Client: The target is ribosomal RNA large subunit methyltransferase F from Enterobacteriaceae, possibly just one domain of it.

Target sequence: MLNFGGQQQELWCEGGEVAFITQMIAESQQFGRQVKWFTSLVSRGDNLPPLYRALTDVGAVKVVKKEMAQGNKQSRFIAWTFMDEAKRRRAL

Starting antibody Fv, each chain numbered sequentially: VH: EVKLQESGPGLVAPSQSLSITCTVSGFSLTSYAVNWVRQPPGKGLEWLGMISSGGSTAYNSALKSRLSISKDNSKSQVFLKMNSLQTDDTARYYCARMDDDDDNGDMDYWGQGTSVTVSS VL: DIELTQSPASLAVSLGQRATISCRASKSLSKDYLDQLFWYQQKPGQPPKLLIYLIILRASGVPDRFWGSGSGTDFTLNIHPVEEEDAATYYCQHGYEYPFTFGAGTKLEIK

The two are predicted to dock like this:
Amino acid sequence: MLNFGGQQQELWCEGGEVAFITQMIAESQQFGRQVKWFTSLVSRGDNLPPLYRALTDVGAVKVVKKEMAQGNKQSRFIAWTFMDEAKRRRAL
Amino acid sequence: EVKLQESGPGLVAPSQSLSITCTVSGFSLTSYAVNWVRQPPGKGLEWLGMISSGGSTAYNSALKSRLSISKDNSKSQVFLKMNSLQTDDTARYYCARMDDDDDNGDMDYWGQGTSVTVSS
Amino acid sequence: DIELTQSPASLAVSLGQRATISCRASKSLSKDYLDQLFWYQQKPGQPPKLLIYLIILRASGVPDRFWGSGSGTDFTLNIHPVEEEDAATYYCQHGYEYPFTFGAGTKLEIK
Repeated sequence: MLNFGGQQQELWCEGGEVAFITQMIAESQQFGRQVKWFTSLVSRGDNLPPLYRALTDVGAVKVVKKEMAQGNKQSRFIAWTFMDEAKRRRAL
Repeated sequence: EVKLQESGPGLVAPSQSLSITCTVSGFSLTSYAVNWVRQPPGKGLEWLGMISSGGSTAYNSALKSRLSISKDNSKSQVFLKMNSLQTDDTARYYCARMDDDDDNGDMDYWGQGTSVTVSS
Repeated sequence: DIELTQSPASLAVSLGQRATISCRASKSLSKDYLDQLFWYQQKPGQPPKLLIYLIILRASGVPDRFWGSGSGTDFTLNIHPVEEEDAATYYCQHGYEYPFTFGAGTKLEIK
């Protein structure tokens, strides 16, 4: 079972998980030179395609996904960055 | 900076074995997989096989009886061995990095490749 | 093994126009809700360079005039507007399961 109290409430909001995370992706762009990695939990796998479109639209240069499984629920984390690998190594 | 560099024999006689070394820098072989890909002159890319960060291997189905991939993590080297060479094994041989932790399967950095000619 | 069929084998496109390159897989490449398909560019005398991963994501340094689309078994790489430096051969590759395979390539020329 995934514990995401605030995330659970956000999934019930208008626009749902996609709208919420898309807004986070859009807002992350302005911090792309300061923050190495942004992360978000994605509870529904069928939400990944529209979120990946949002990530390419804002110019994320690397996106990774890690699967999570807890009981009979399946979710994942996505992480994205606006820094190339050389810059990520220098950024602290 | 991430770099991969292949080093091989250049010329090999038919029926002999090929050994190529991929020397890497800028990343650890315990954190990334390495793929081998070849390209005959004027032709497309052919995947040969890979060795994972954990040391597991997979091979091209048609070639697996002749292929062996191994590595030495401490030397940052990956090794390709291919037996029973024939003239149609003439190609440029590349090694390429893959992040096997995110389960994507893309090869993000490539070496320049080394040319291997199989001829008597 | 999964077969990737690229078309056309070659095409010539005028500067500023759109190039569209097709890759068709012999089975669905969908894994964990994402399709495991990648695009590479190779210029003469150079190694392949990753352009697009997971169909639509651009590798670092790749301009946004390169973009991918498709799902399941049918995928495209688009280049718009086409520039002189885009003359190259383009390959699709799947990462769905071992063994990996490449398409035969599509040669793009600028006329």

Consultant: Every structure here, and every gain, loss or lack of change, is computed rather than measured.

Client: What does VL L57D, in CDR-L2, do to the starting design?

Consultant: It is predicted to bind much worse. The leucine rests against target Y52 and T56 on a helix and V63 on a strand. The mutant has no reliable pose, but placing a charge in this largely nonpolar patch is probably costly.

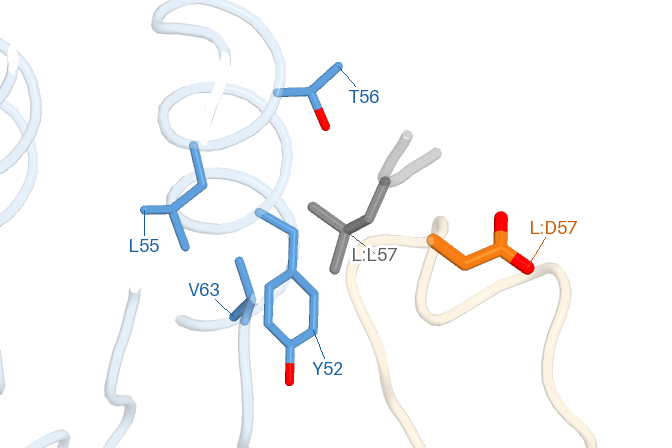
VL L57D beside target Y52, L55, T56 and V63, with the old side chain gray, the new one orange and target residues blue. In every panel, a dashed line is a polar contact in that particular model; the discussion ignores those that don't recur across predictions.

Client: And VL L57A?

Consultant: Predicted affinity is lower, again with no dependable pose. Alanine is nonpolar but probably too short to fill the leucine's space.

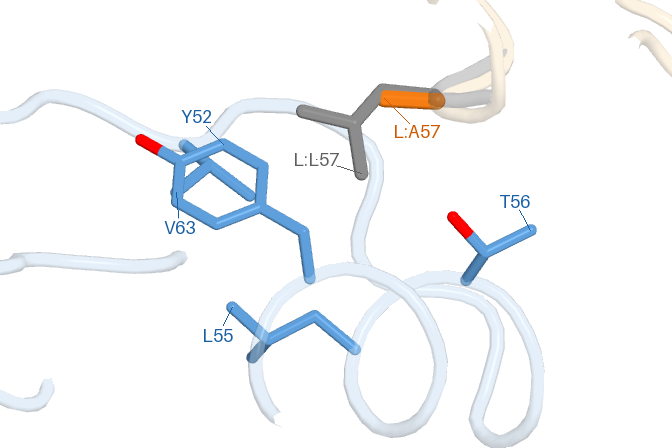
VL L57A with target Y52, L55, T56 and V63.

Client: What about VH Y109G in CDR-H3?

Consultant: It is predicted to be harmless but no better, so the parent sequence stays. The tyrosine only grazes target E85, and glycine makes no lasting contact, so the ring seems to add little.

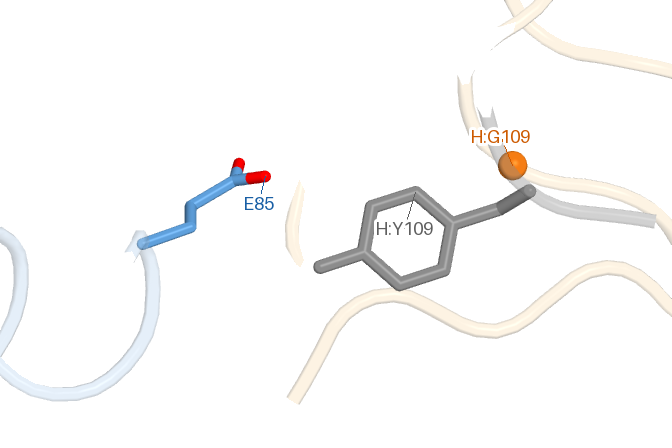
VH Y109G near target E85.

Client: And VH D106E, in the same loop?

Consultant: This mutant is predicted to bind much better and becomes the parent sequence. The aspartate has no stable target contact, whereas glutamate, one methylene longer, forms a salt bridge with target K62. Nearby, VH D101 gains a backbone hydrogen bond to target K66, while VH D103 bonds backbone to backbone with target K65 and lies against K66. VL D32 loses its salt bridge to target K65, but also its unfavorable closeness to E67. The extra reach probably helps settle CDR-H3 along the strand.

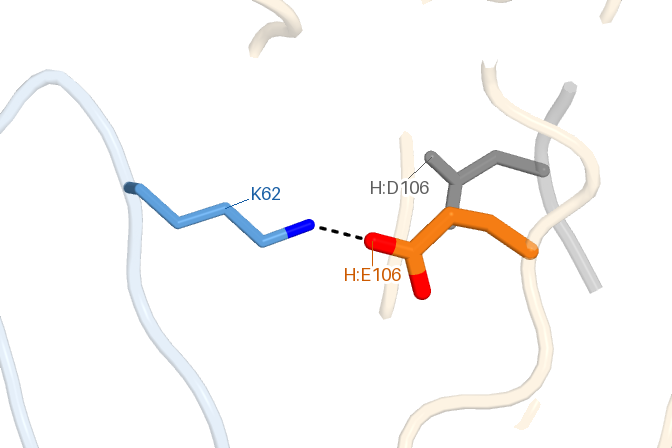
VH D106E with target K62.

Client: How does the framework mutation VL Y53F fare?

Consultant: It scores far below the new parent sequence. The tyrosine touches target V63 and hydrogen-bonds to its backbone. Phenylalanine keeps the ring but lacks the hydroxyl, which suggests that bond matters, though the mutant's pose is too uncertain to inspect.

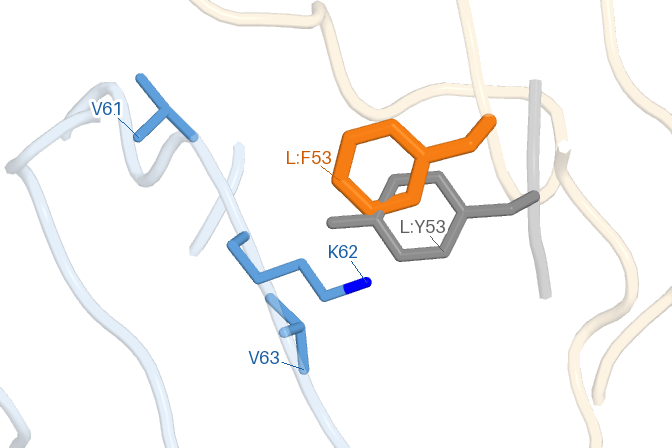
VL Y53F with target V61, K62 and V63.

Client: What happens with VL I56W in CDR-L2?

Consultant: Predicted affinity is much lower. Isoleucine sits against P49, Y52 and R53 on the target helix. Tryptophan keeps P49 and Y52 but loses R53, so the broad ring may fit this surface poorly.

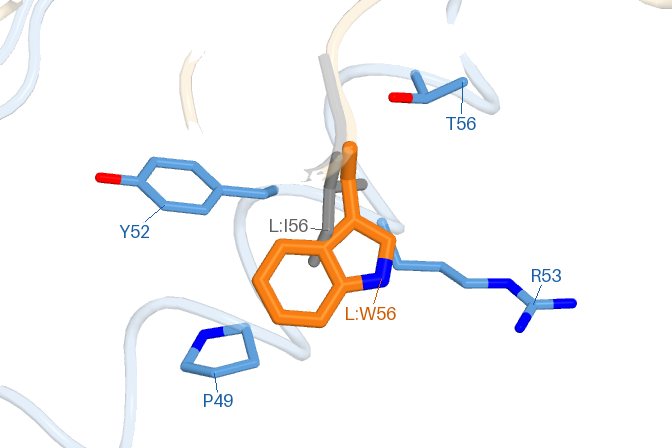
VL I56W with target P49, Y52, R53 and T56.

Client: And VH G26W in CDR-H1?

Consultant: That is predicted to be harmful. The glycine's backbone hydrogen bond to target R89 gives way to tryptophan lying against that arginine. VH D101 and D103 also lose their backbone bonds to the target strand, so the bulk may shift the whole fit.

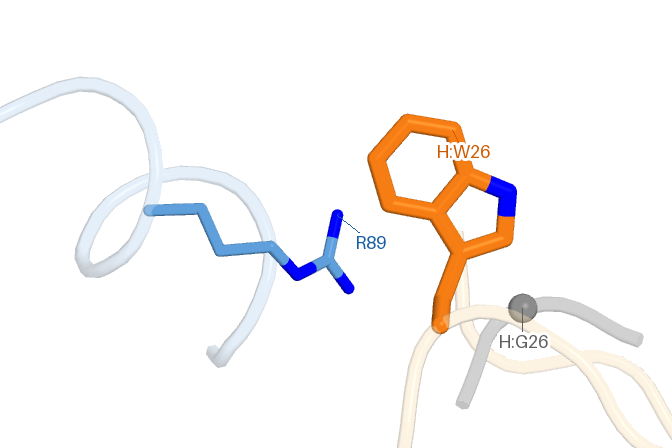
VH G26W with target R89.

Client: What does VL L54Y do in CDR-L2?

Consultant: It is predicted to bind far worse. Both leucine and tyrosine contact target Y52, so the local contact does not explain the drop. However, VH D103 loses its hold on target K65, K66 and E67, perhaps because the larger ring changes how the antibody sits.

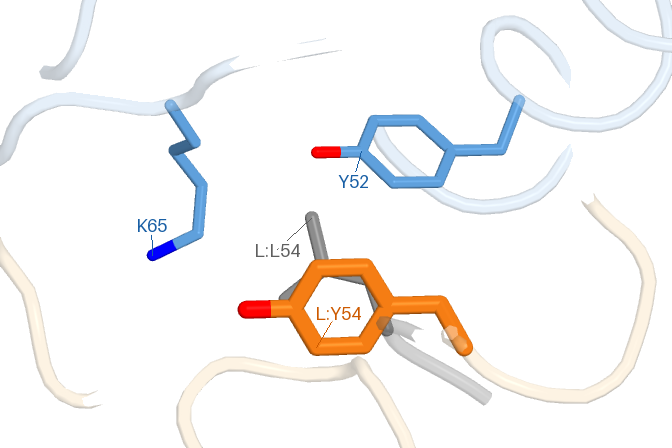
VL L54Y with target Y52 and K65.

Client: How about VH Y32N in CDR-H1?

Consultant: The mutant scores well below the parent sequence. Tyrosine only brushes target E85 and asparagine has no steady contact, a small difference for so large a loss. VH D101 also loses its salt bridge to target K66, so the ring may support CDR-H3 indirectly.

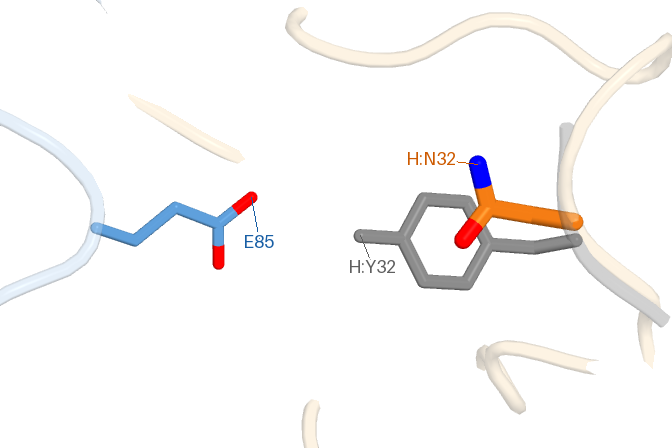
VH Y32N near target E85.

Client: And VH D103E in CDR-H3?

Consultant: It is predicted to be very harmful. The aspartate nestles along target K65, K66 and E67, hydrogen-bonding to the backbone of K65 and E67. Glutamate trades this for a salt bridge to K65 and an unfavorable approach to E67. VH N104 also loses its contacts with target V64 and K65. The close backbone fit appears to be worth more than the new charge pair.

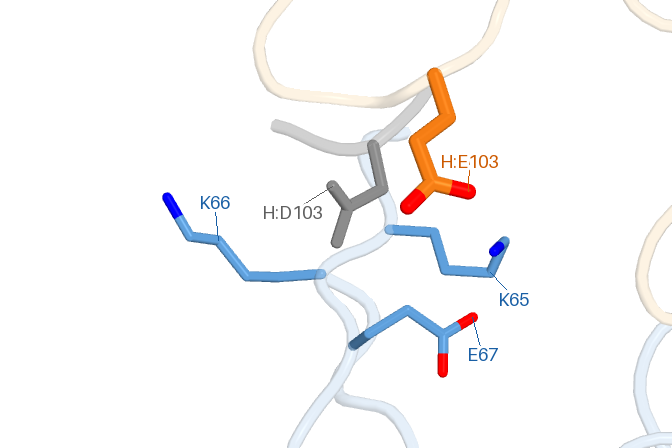
VH D103E with target K65, K66 and E67.

Client: What about VL L54G?

Consultant: Predicted affinity is far lower. Glycine scarcely reaches target Y52, where leucine sits firmly, and CDR-H3 loses contacts with target V64, K65 and K66. Together with the tyrosine result, this suggests the site suits a medium-sized nonpolar side chain.

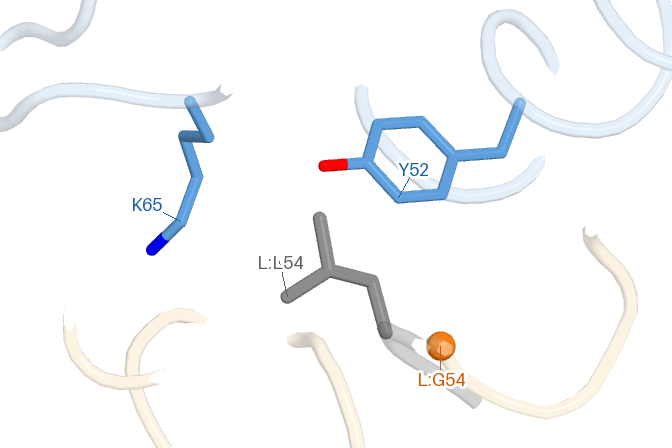
VL L54G with target Y52 and K65.

Client: And VL I56P?

Consultant: This one is predicted to bind much worse. Proline keeps target Y52 and picks up T56, including a backbone hydrogen bond, but gives up P49 and R53. CDR-H3 also loses bonds to target K65 and K66. As with tryptophan, the R53 contact goes, so isoleucine's shape seems to matter.

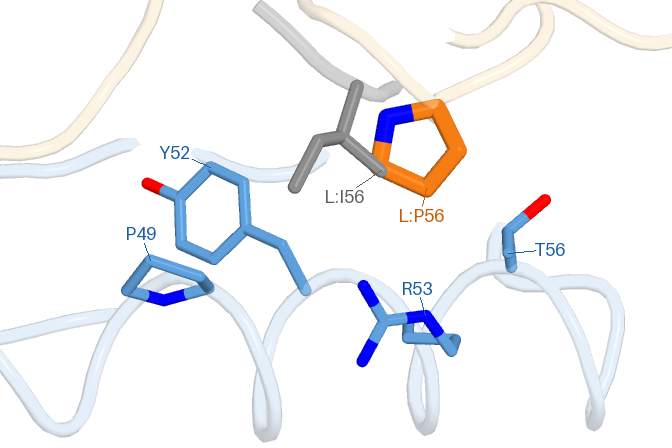
VL I56P with target P49, Y52, R53 and T56.

Client: How does VH D103T compare?

Consultant: It scores far below the parent sequence. Threonine still touches target K65 and bonds to its backbone, but the pairing between the two backbones is gone, as are the contacts with K66 and E67. VH D101 loses its bonds to target K66 too. Neither a longer acid nor a small neutral residue seems to reproduce aspartate's fit.

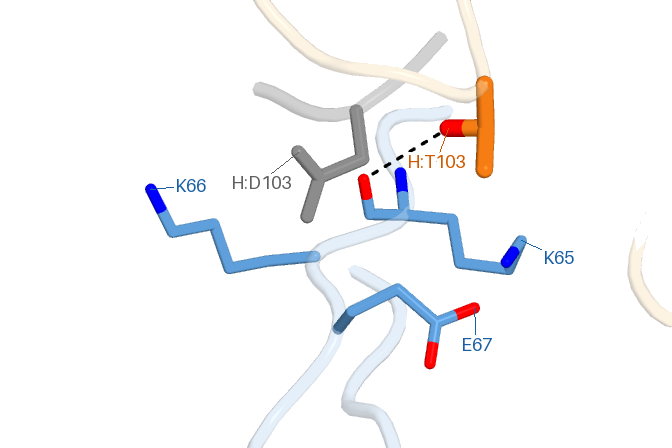
VH D103T with target K65, K66 and E67.

Client: What is the prediction for VL L57Y?

Consultant: Much lower affinity. In the current parent sequence, leucine lies against target Y52 and V63. The mutant yields no trustworthy pose, so I can only infer that the ring is too bulky for that space.

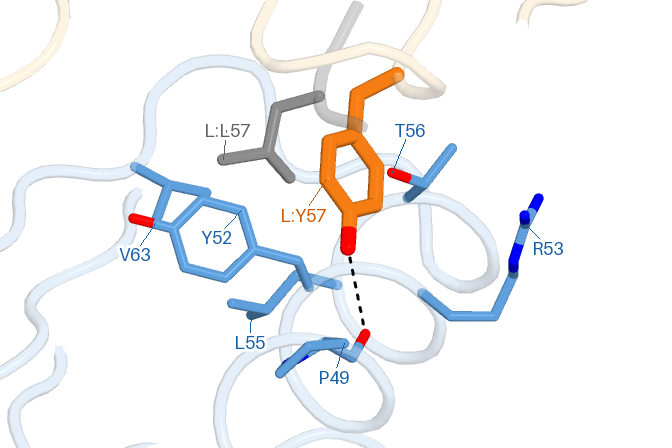
VL L57Y with target P49, Y52, R53, L55, T56 and V63.

Client: And VL L57P?

Consultant: It is predicted to be strongly harmful. Proline touches target Y52 but no longer V63, and VH D103 loses its backbone bonds to the strand. Since charged, smaller, larger and rigid replacements all score lower, leucine probably has the right size and character to span helix and strand.

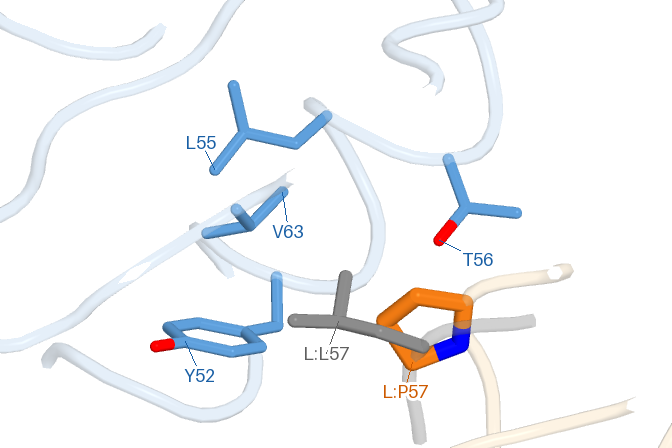
VL L57P with target Y52, L55, T56 and V63.

Client: What does VH F27D in CDR-H1 do?

Consultant: Predicted affinity is about the same, and the mutation is not kept. Phenylalanine hardly touches target R89. Aspartate forms a salt bridge with it, and VH Y109 gains a hydrogen bond to target E85. But the new acid also sits near E85, and that repulsion may cancel the gains.

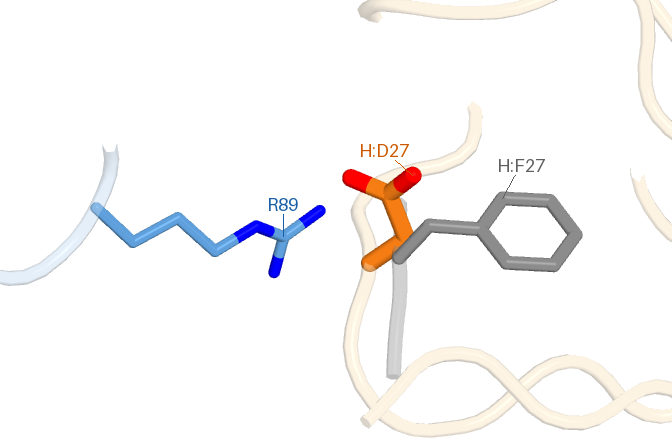
VH F27D with target R89.

Client: And VL G95A in CDR-L3?

Consultant: It is predicted to bind better and becomes the parent sequence. Neither residue makes a steady target contact, so there is no direct explanation. Elsewhere, VL R58 gains hydrogen bonds with target T56, though it also approaches the like-charged R53. Alanine may restrict the loop's flexibility and help indirectly.

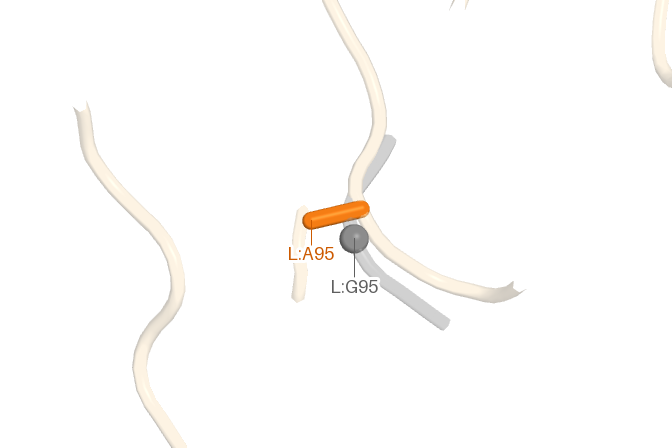
VL G95A, with no target residue close enough to be drawn.

Client: Which design is best overall?

Consultant: The one carrying VH D106E/VL G95A. It is predicted to bind much better than the starting design, and its modelled interface is confident.

Final sequence: VH: EVKLQESGPGLVAPSQSLSITCTVSGFSLTSYAVNWVRQPPGKGLEWLGMISSGGSTAYNSALKSRLSISKDNSKSQVFLKMNSLQTDDTARYYCARMDDDDDNGEMDYWGQGTSVTVSS VL: DIELTQSPASLAVSLGQRATISCRASKSLSKDYLDQLFWYQQKPGQPPKLLIYLIILRASGVPDRFWGSGSGTDFTLNIHPVEEEDAATYYCQHAYEYPFTFGAGTKLEIK

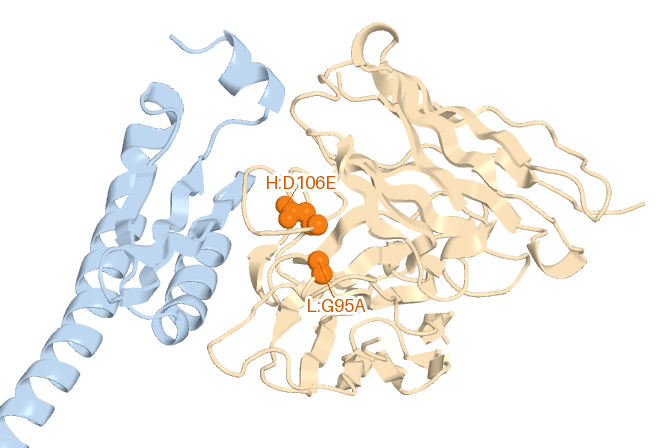
The final complex, with the target pale blue, the binder pale orange and the side chains that differ from the start as orange spheres.

Client: So what does this target want from a binder?

Consultant: The predictions favor closely fitted nonpolar side chains around target Y52: leucine at VL 54, isoleucine at VL 56 and leucine at VL 57, which also reaches target V63. They favor tyrosine at VL 53, whose hydroxyl can bond to the V63 backbone.

Along the lysine-rich target strand, they favor an acidic CDR-H3 with the right lengths. Glutamate at VH 106 reaches target K62, while aspartate at VH 103 fits the backbone from K65 to E67. VH D101 pairs with target K66 and VH N104 bonds to the strand's backbone, though neither is tested by mutation.

Toward target E85 and R89, the predictions favor keeping VH G26 and Y32, while VH 27 and 109 tolerate the changes tried. Away from the contact surface, they prefer alanine to glycine at VL 95.

They disfavor large rings, prolines or very small residues in the nonpolar patch, a charge at VL 57, and new salt bridges that come at the cost of CDR-H3's backbone bonds to the strand.